# A nanobody against the strands of an adhesin head GIN domain

The target was an auto-transporter adhesin head GIN domain-containing protein from unclassified Chloroflexota, or possibly one domain of it. The site lay mainly along β-strands, where aliphatic side chains mixed with threonines and a tyrosine.

Target sequence: MNTRTRILSGWLGLSLLLGMWGPAAAAAGAGKITCDGNGTLVFTGNFVEMSLSSKAGAVVHTKPSKGTLTFSSSSGFVKYTSGDTTLYIGNGSATAKNVKGIKLTLTGAAAHLEASGIGRLAVRGVGACALTNGKTVTWKESKDTTVDVTTP

Starting binder, a 123-residue nanobody (VHH): QVQLQESGGGLVQAGGSLRLSCTASGRTSGIKVMGWFRQAPGKDREFVAAIVWEIDFTDNAGSVKGRFTISRDNAKNTVYLQMNSLKPEDTAVYYCAANVNFIPNKPEAYDYWGQGTQVTVSS

Predicted structure:
């Protein structure tokens, strides 16, 4: 397989068709994003790796199809479970590796997310996200701003 | 600062249904949770159901799980409690409450309370 030559010669041609998910879209892999702000962010998709933290806030997530989240703070998270959703309240942090099929909402002050994966992120409030390609996205208080997390 | 107005209480036969509404007014932008509590005569106030506003997390007391459903209408600043399969033991004054933290099921965490609405379930 001529991976190096085909990567250089094929990527420009495939960019017109990347709206379709198929074998050629498999060259699109996990993206990387870092977000900081006061407000709310919602991720839907798969995490390869994730860490998050916030102050005076909450995390809600659905039960993923694979993997678990590890809440690593020893200080007094209060946990509530209802159906397939879990709410964590407090100051703290969480990590995950190889989590699939999750919807995760982080809200609070000094909300921080570092993630690699494939999915969609919606943010609202006062903050910014940075992607590995140098693109930045400024949050808006009035409506959601949506960012795809994937390789360019 | 925040006023809560309940409506929809009344008399209903066992097995029947009722829907309570609670509308928040005033300085509502800091509200994180809205919920319902109830108090029967001679008993302590107990948690019924709550919704964490911005993130649609809901919680119900075990005694009403499967029968009561909490929901919201953001445009109206209103929370609803749909009560199905009502039993005489559900007879109580139902209070709407709101808080500025994320704690759903502890009455001491709630900052604002409505006046209450009577629900009476006859045998």

All structures and binding effects described here were predicted by computation, not measured in the laboratory. Numbering is sequential along each chain and follows no antibody scheme.

The starting binder met the site through CDR2 and CDR3. In CDR2, I55 rested on target V60 and T105, F57 lay across target V60, Y80, T81, S82, T85, T86 and L87, and the backbone of T58 hydrogen-bonded to target S82. In CDR3, F102 covered target G57, A58, I89 and T107, while P104 and N105 leaned on target Y80.

## The surface around target Y80 and L87

The variant carrying P104M was predicted to bind less avidly than the parent sequence, meaning the best design so far, here the starting one. The proline had rested against target Y80, and with methionine there was no reliable model of the complex. Proline's compact ring suits an aromatic face and restrains the backbone, so a flexible replacement may have cost both fit and loop shape.

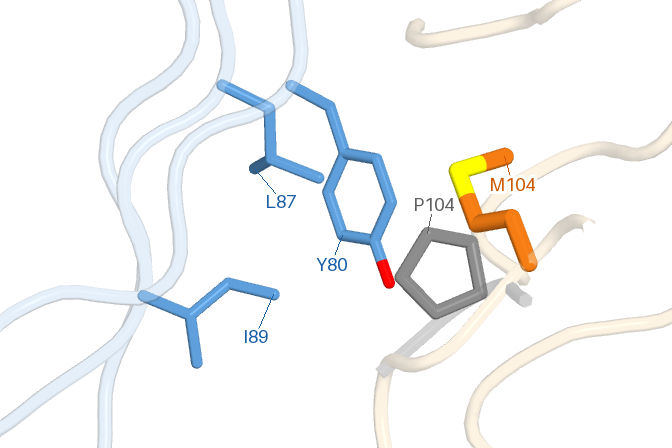
P104M near target Y80, L87 and I89, with the old side chain in gray, the new one in orange and target residues in blue. Dashes in these pictures mark polar contacts in a single prediction; the description keeps to bonds found in a majority of the models.

F57L against the parent sequence gave a large predicted advantage to the parent. Phenylalanine had spanned the surface from target V60 and L87 to Y80 and S82, whereas the leucine variant could not be placed with confidence. Hydrophobicity alone seemed insufficient here, and the breadth of a flat ring probably mattered.

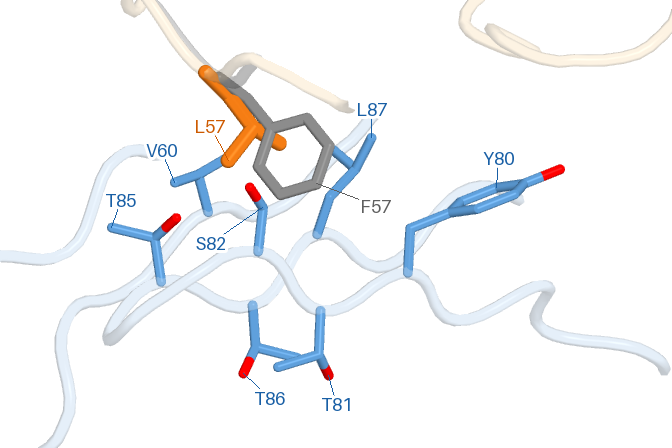
F57L, overlaid on the parent's pose, with target V60, Y80, S82 and L87.

## The patch by target I89 and T107

Introducing T28I and F102Y together left predicted binding about the same. Binder position 28, in CDR1, made no persistent contact as either residue, and Y102 covered target G57, A58, I89 and T107 as phenylalanine had. A salt bridge appeared between binder D56 and target K103 without evident benefit, and neither mutation was kept.

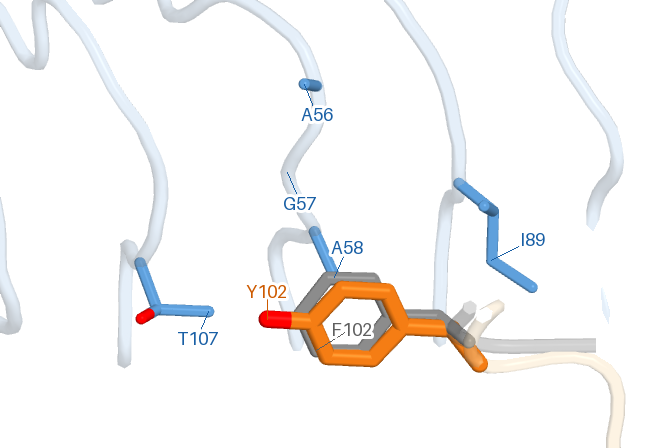
F102Y in the double variant, beside target G57, A58, I89 and T107.

For F102Y alone, the short answer was likely no change in predicted binding. The ring again lay on the same target residues. This patch apparently accommodated the added hydroxyl but gained nothing from it, and the parent sequence retained F102.

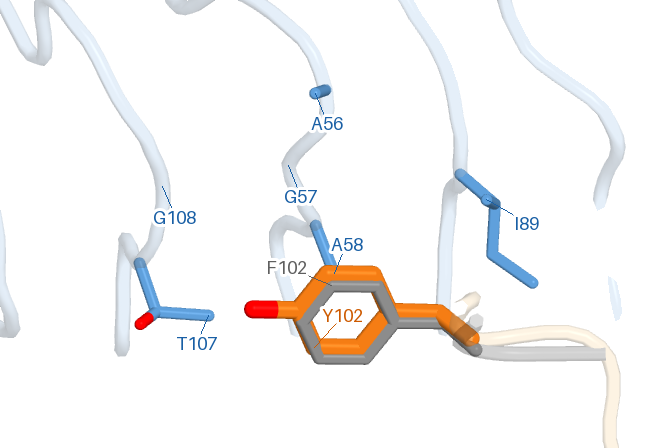
F102Y alone, with target A56, G57, A58, I89, T107 and G108.

The binder with I55R and F102H was expected to bind far less avidly than the parent sequence. I55 had packed against target V60 and T105, and F102 against the I89 patch, but the variant had no dependable pose. Charged or polar groups on these partly nonpolar surfaces may have been costly to desolvate, though the two mutations could not be judged separately.

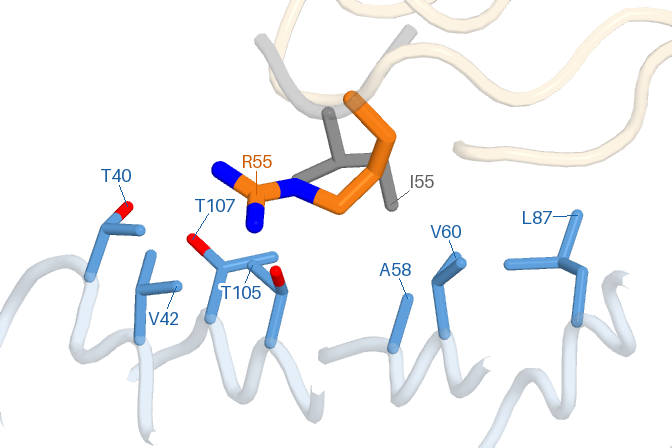
I55R, superimposed on the parent's pose, near target V60, L87, T105 and T107.

## CDR2 along the strands

Comparing E54D with the parent sequence produced a near tie in computed binding. Glutamate and the shorter aspartate both only grazed target T40, so there was little contact to lose. The bridge from binder D56 to target K103 appeared again, still without a net gain, and the mutation was set aside.

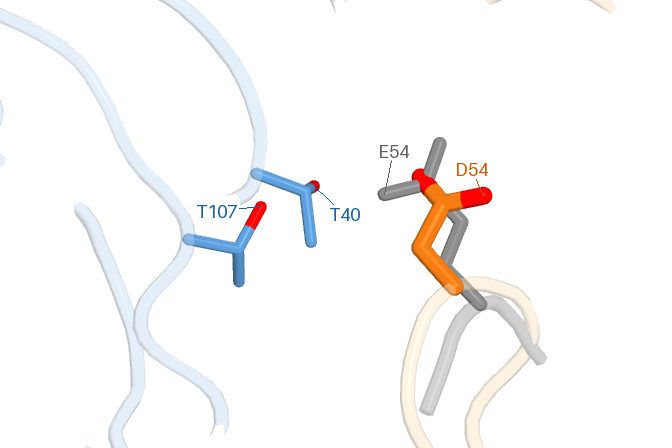
E54D beside target T40 and T107.

Introducing D59Y raised predicted binding by a large margin, and this variant became the parent sequence. Aspartate had scarcely reached target Y80 and S82, whereas tyrosine packed against Y80 and T81. Binder N105 also gained a hydrogen bond to target Y80. The likely explanation was that a broad aromatic surface had replaced a poorly engaged charge, letting CDR2 and CDR3 enclose the target's tyrosine more fully.

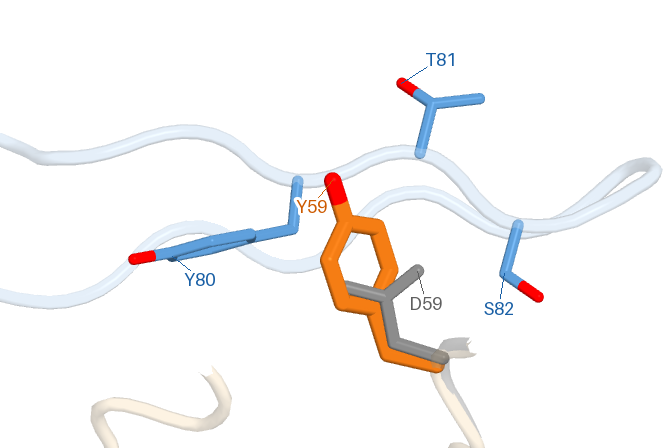
D59Y with target Y80, T81 and S82.

The verdict on I55S, F57Y and P104D together was much worse predicted binding. In the parent, I55 had contacted target V60, T105 and T107, F57 the surface around V60 and L87, and P104 the ring of Y80. No trustworthy complex emerged for the variant. Each mutation made a packing residue more polar, a plausible liability, but none could be singled out.

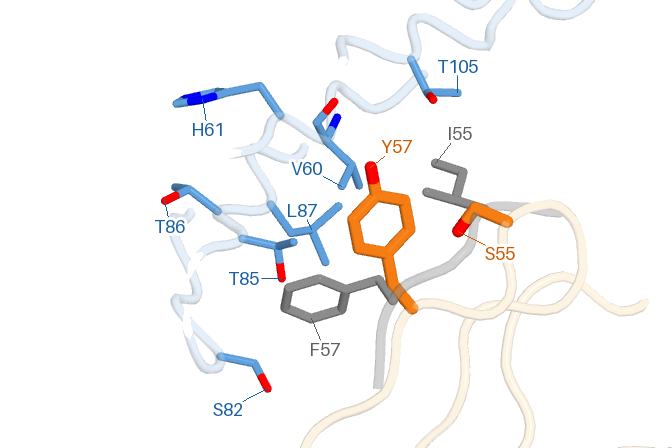
F57Y and I55S, laid onto the parent's pose, with target V60, S82, L87 and T105.

With V52H, E54D and Y59D, the binder was predicted to hold the target less avidly than the parent sequence did. Binder position 52 still only brushed target L87, and position 54 traded a glancing contact with target T107 for one with T40. Returning to D59 removed the packing on target Y80 and T81, and binder N105 lost its hydrogen bond. That reversal was the likeliest cause, since D59Y had been tested alone.

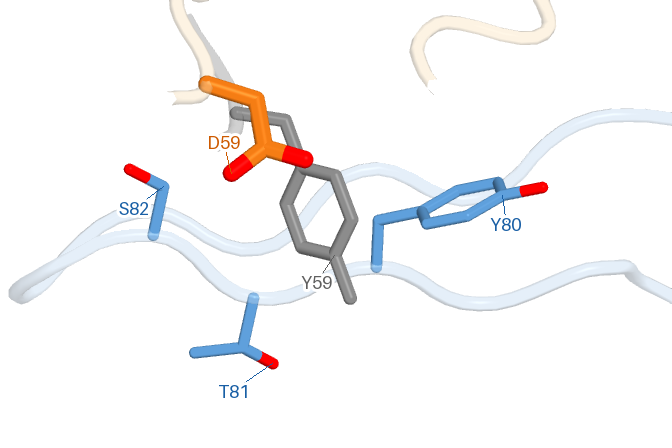
Y59D beside target Y80, T81 and S82.

Set against the parent sequence, the combination of V52H, I55N and N105D had the advantage in predicted binding, and all three were carried forward. H52 now packed against target L87, which valine had hardly reached. N55 kept isoleucine's contacts with target V60 and T105 but not T107, and D105 preserved both the packing and the hydrogen bond with target Y80. Elsewhere, binder D56 bridged to target K103, and binder Y59 lost target T81. Fuller coverage of L87 may have helped, although no mutation was isolated. Position 55 evidently could accept a neutral polar residue in this setting.

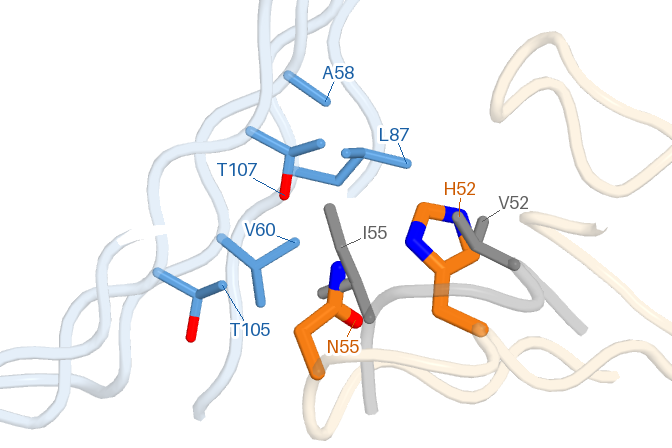
I55N and V52H with target V60, L87, T105 and T107.

## The margins near target I89, T40 and S82

Introducing N101S left modelled binding essentially intact. The CDR3 asparagine had only skimmed target I89, and serine made no lasting contact. So marginal an interaction appeared dispensable, and the parent sequence stayed as it was.

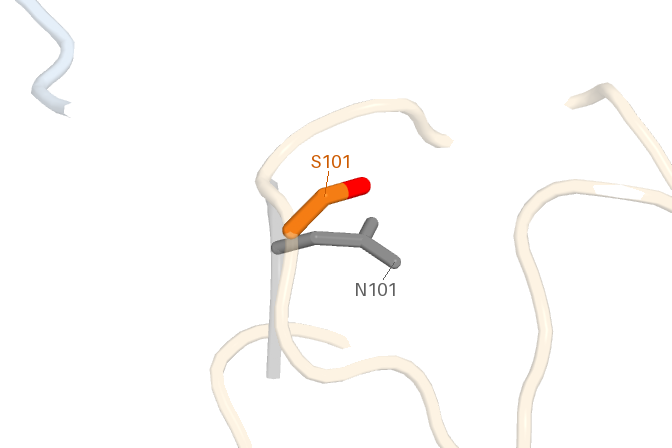
N101S, with no target residue close enough to be drawn.

In brief, E54D with T58V was predicted to bind better, and the pair entered the parent sequence. E54 had by then acquired a hydrogen bond to target T40, which D54 exchanged for faint contacts with T40 and T105. V58 kept threonine's backbone hydrogen bond to target S82, an interaction that needs no side-chain hydroxyl. These contacts did not explain the gain. E54D had been neutral alone, but in a different background, so the credit could not simply go to valine.

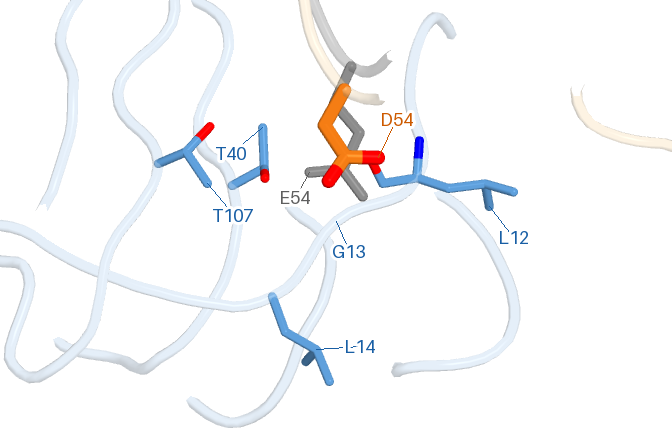
E54D near target L12, G13, L14, T40 and T107.

## CDR2 and CDR3 around target V60 and Y80

The variant bearing Y59D and I103L was expected to bind far less avidly than the parent sequence. Y59 had lain against target Y80, while I103 had only grazed target Y80 and I89, and no convincing pose remained after the change. Losing the tyrosine fitted the earlier results at position 59, although leucine might also have disturbed CDR3.

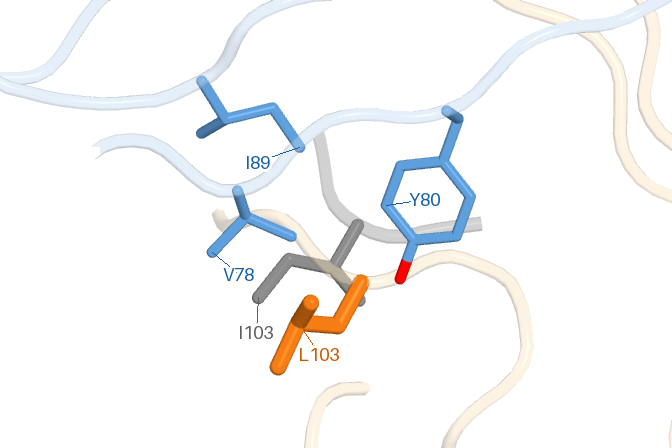
I103L, overlaid on the parent's pose, with target V78, Y80 and I89.

Between the parent sequence and a variant with D54Y, F57L and D105S, predicted binding strongly favored the parent. D54 had been peripheral, but F57 had packed on target V60, Y80, S82 and L87, and D105 had hydrogen-bonded to Y80. The variant's placement was too uncertain to read new contacts. F57L was the natural suspect, having been damaging alone, though the other mutations may have contributed.

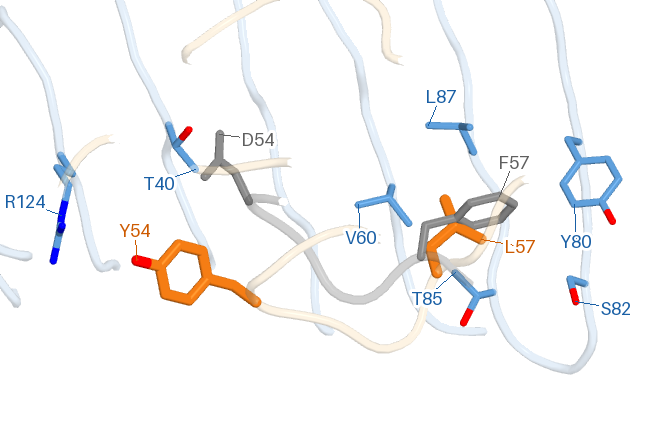
F57L and D54Y with target T40, V60, Y80, S82 and L87.

Introducing N55L and Y59S lowered predicted binding. Leucine kept asparagine's contacts with target V60 and T105 and added T107, while binder F57 spread onto target T81, T85 and T86. Serine, however, lost the tyrosine's contact with target Y80 and formed nothing stable in its place. The added packing probably failed to make up for the missing ring, a reminder that touching more residues need not improve a design.

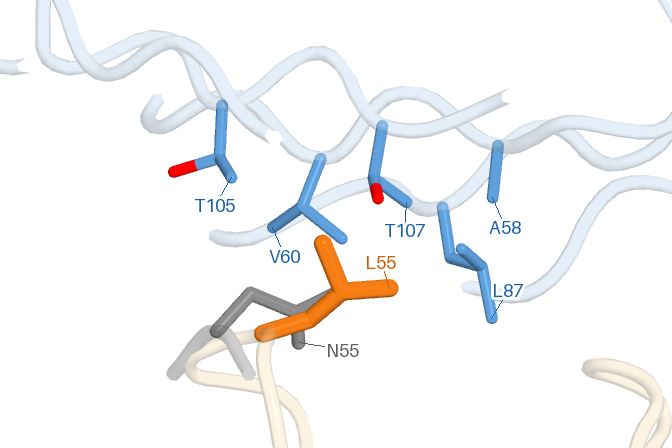
N55L among target A58, V60, L87, T105 and T107.

The bottom line for D56N, F57P and K106G was far worse expected binding, with no credible bound arrangement. The mutations removed the charge that had paired with target K103, the aromatic ring over target V60 and L87, and a light contact with target Y80. Proline and glycine could also have reshaped the loops. The result agreed with the other replacements of F57 without isolating that position.

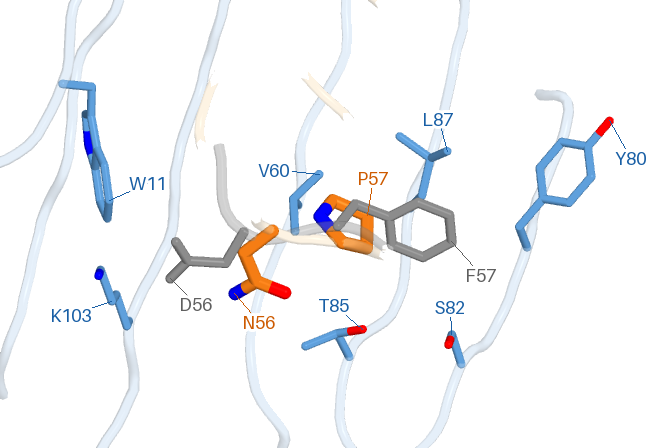
F57P and D56N, superimposed on the parent's pose, with target V60, Y80, L87 and K103.

The binder with H52L, D54Y and D105W was predicted to bind much less avidly than the parent sequence. H52 had packed on target L87, D54 had skirted target T40 and T105, and D105 had hydrogen-bonded to target Y80. The variant could not be positioned reliably. Bulky aromatics in place of small acidic residues may have crowded the interface, but the individual effects were unresolved.

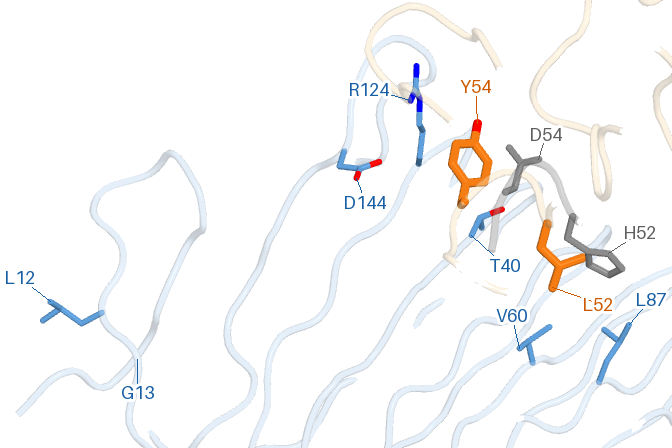
D54Y and H52L, laid onto the parent's pose, near target T40, V60, L87 and R124.

## The interface as a whole

The best design carried V52H, E54D, I55N, T58V, D59Y and N105D. It was predicted to bind far better than the starting nanobody, and its interface was modelled with confidence.

Final sequence: QVQLQESGGGLVQAGGSLRLSCTASGRTSGIKVMGWFRQAPGKDREFVAAIHWDNDFVYNAGSVKGRFTISRDNAKNTVYLQMNSLKPEDTAVYYCAANVNFIPDKPEAYDYWGQGTQVTVSS

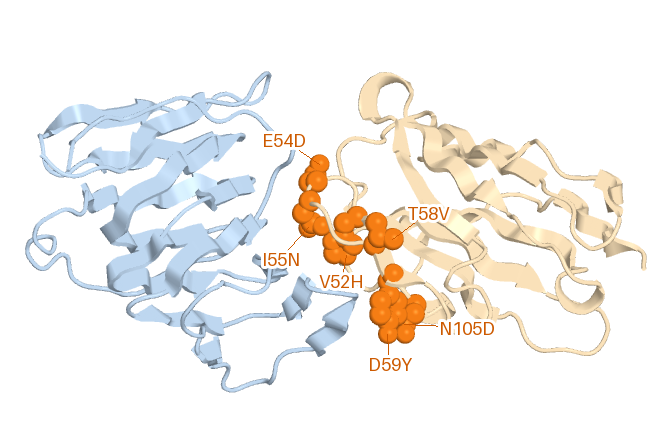
The whole final complex, with the target in pale blue, the binder in pale orange and side chains that differ from the start as orange spheres.

The predictions favored a binder that laid aromatic rings across the strands and surrounded target Y80. The clearest preferences were phenylalanine at binder position 57, over target V60 and L87, and tyrosine at 59 and proline at 104, both against target Y80. A small hydrogen-bonding residue at binder position 105, asparagine or aspartate, completed that cluster. At 102, phenylalanine and tyrosine served about equally over target I89 and T107.

The supporting preferences were less certain, because they came from combined mutations: histidine at binder position 52 against target L87, asparagine or isoleucine at 55 over target V60, and aspartate at 54 together with valine at 58, whose backbone held target S82. Binder D56 paired with target K103, although that bridge did not consistently accompany improvement.

The predictions argued against removing the ring at binder position 57 or 59, or replacing P104. They also disfavored combinations that put arginine or serine at 55, histidine at 102, or large aromatics at 54 and 105.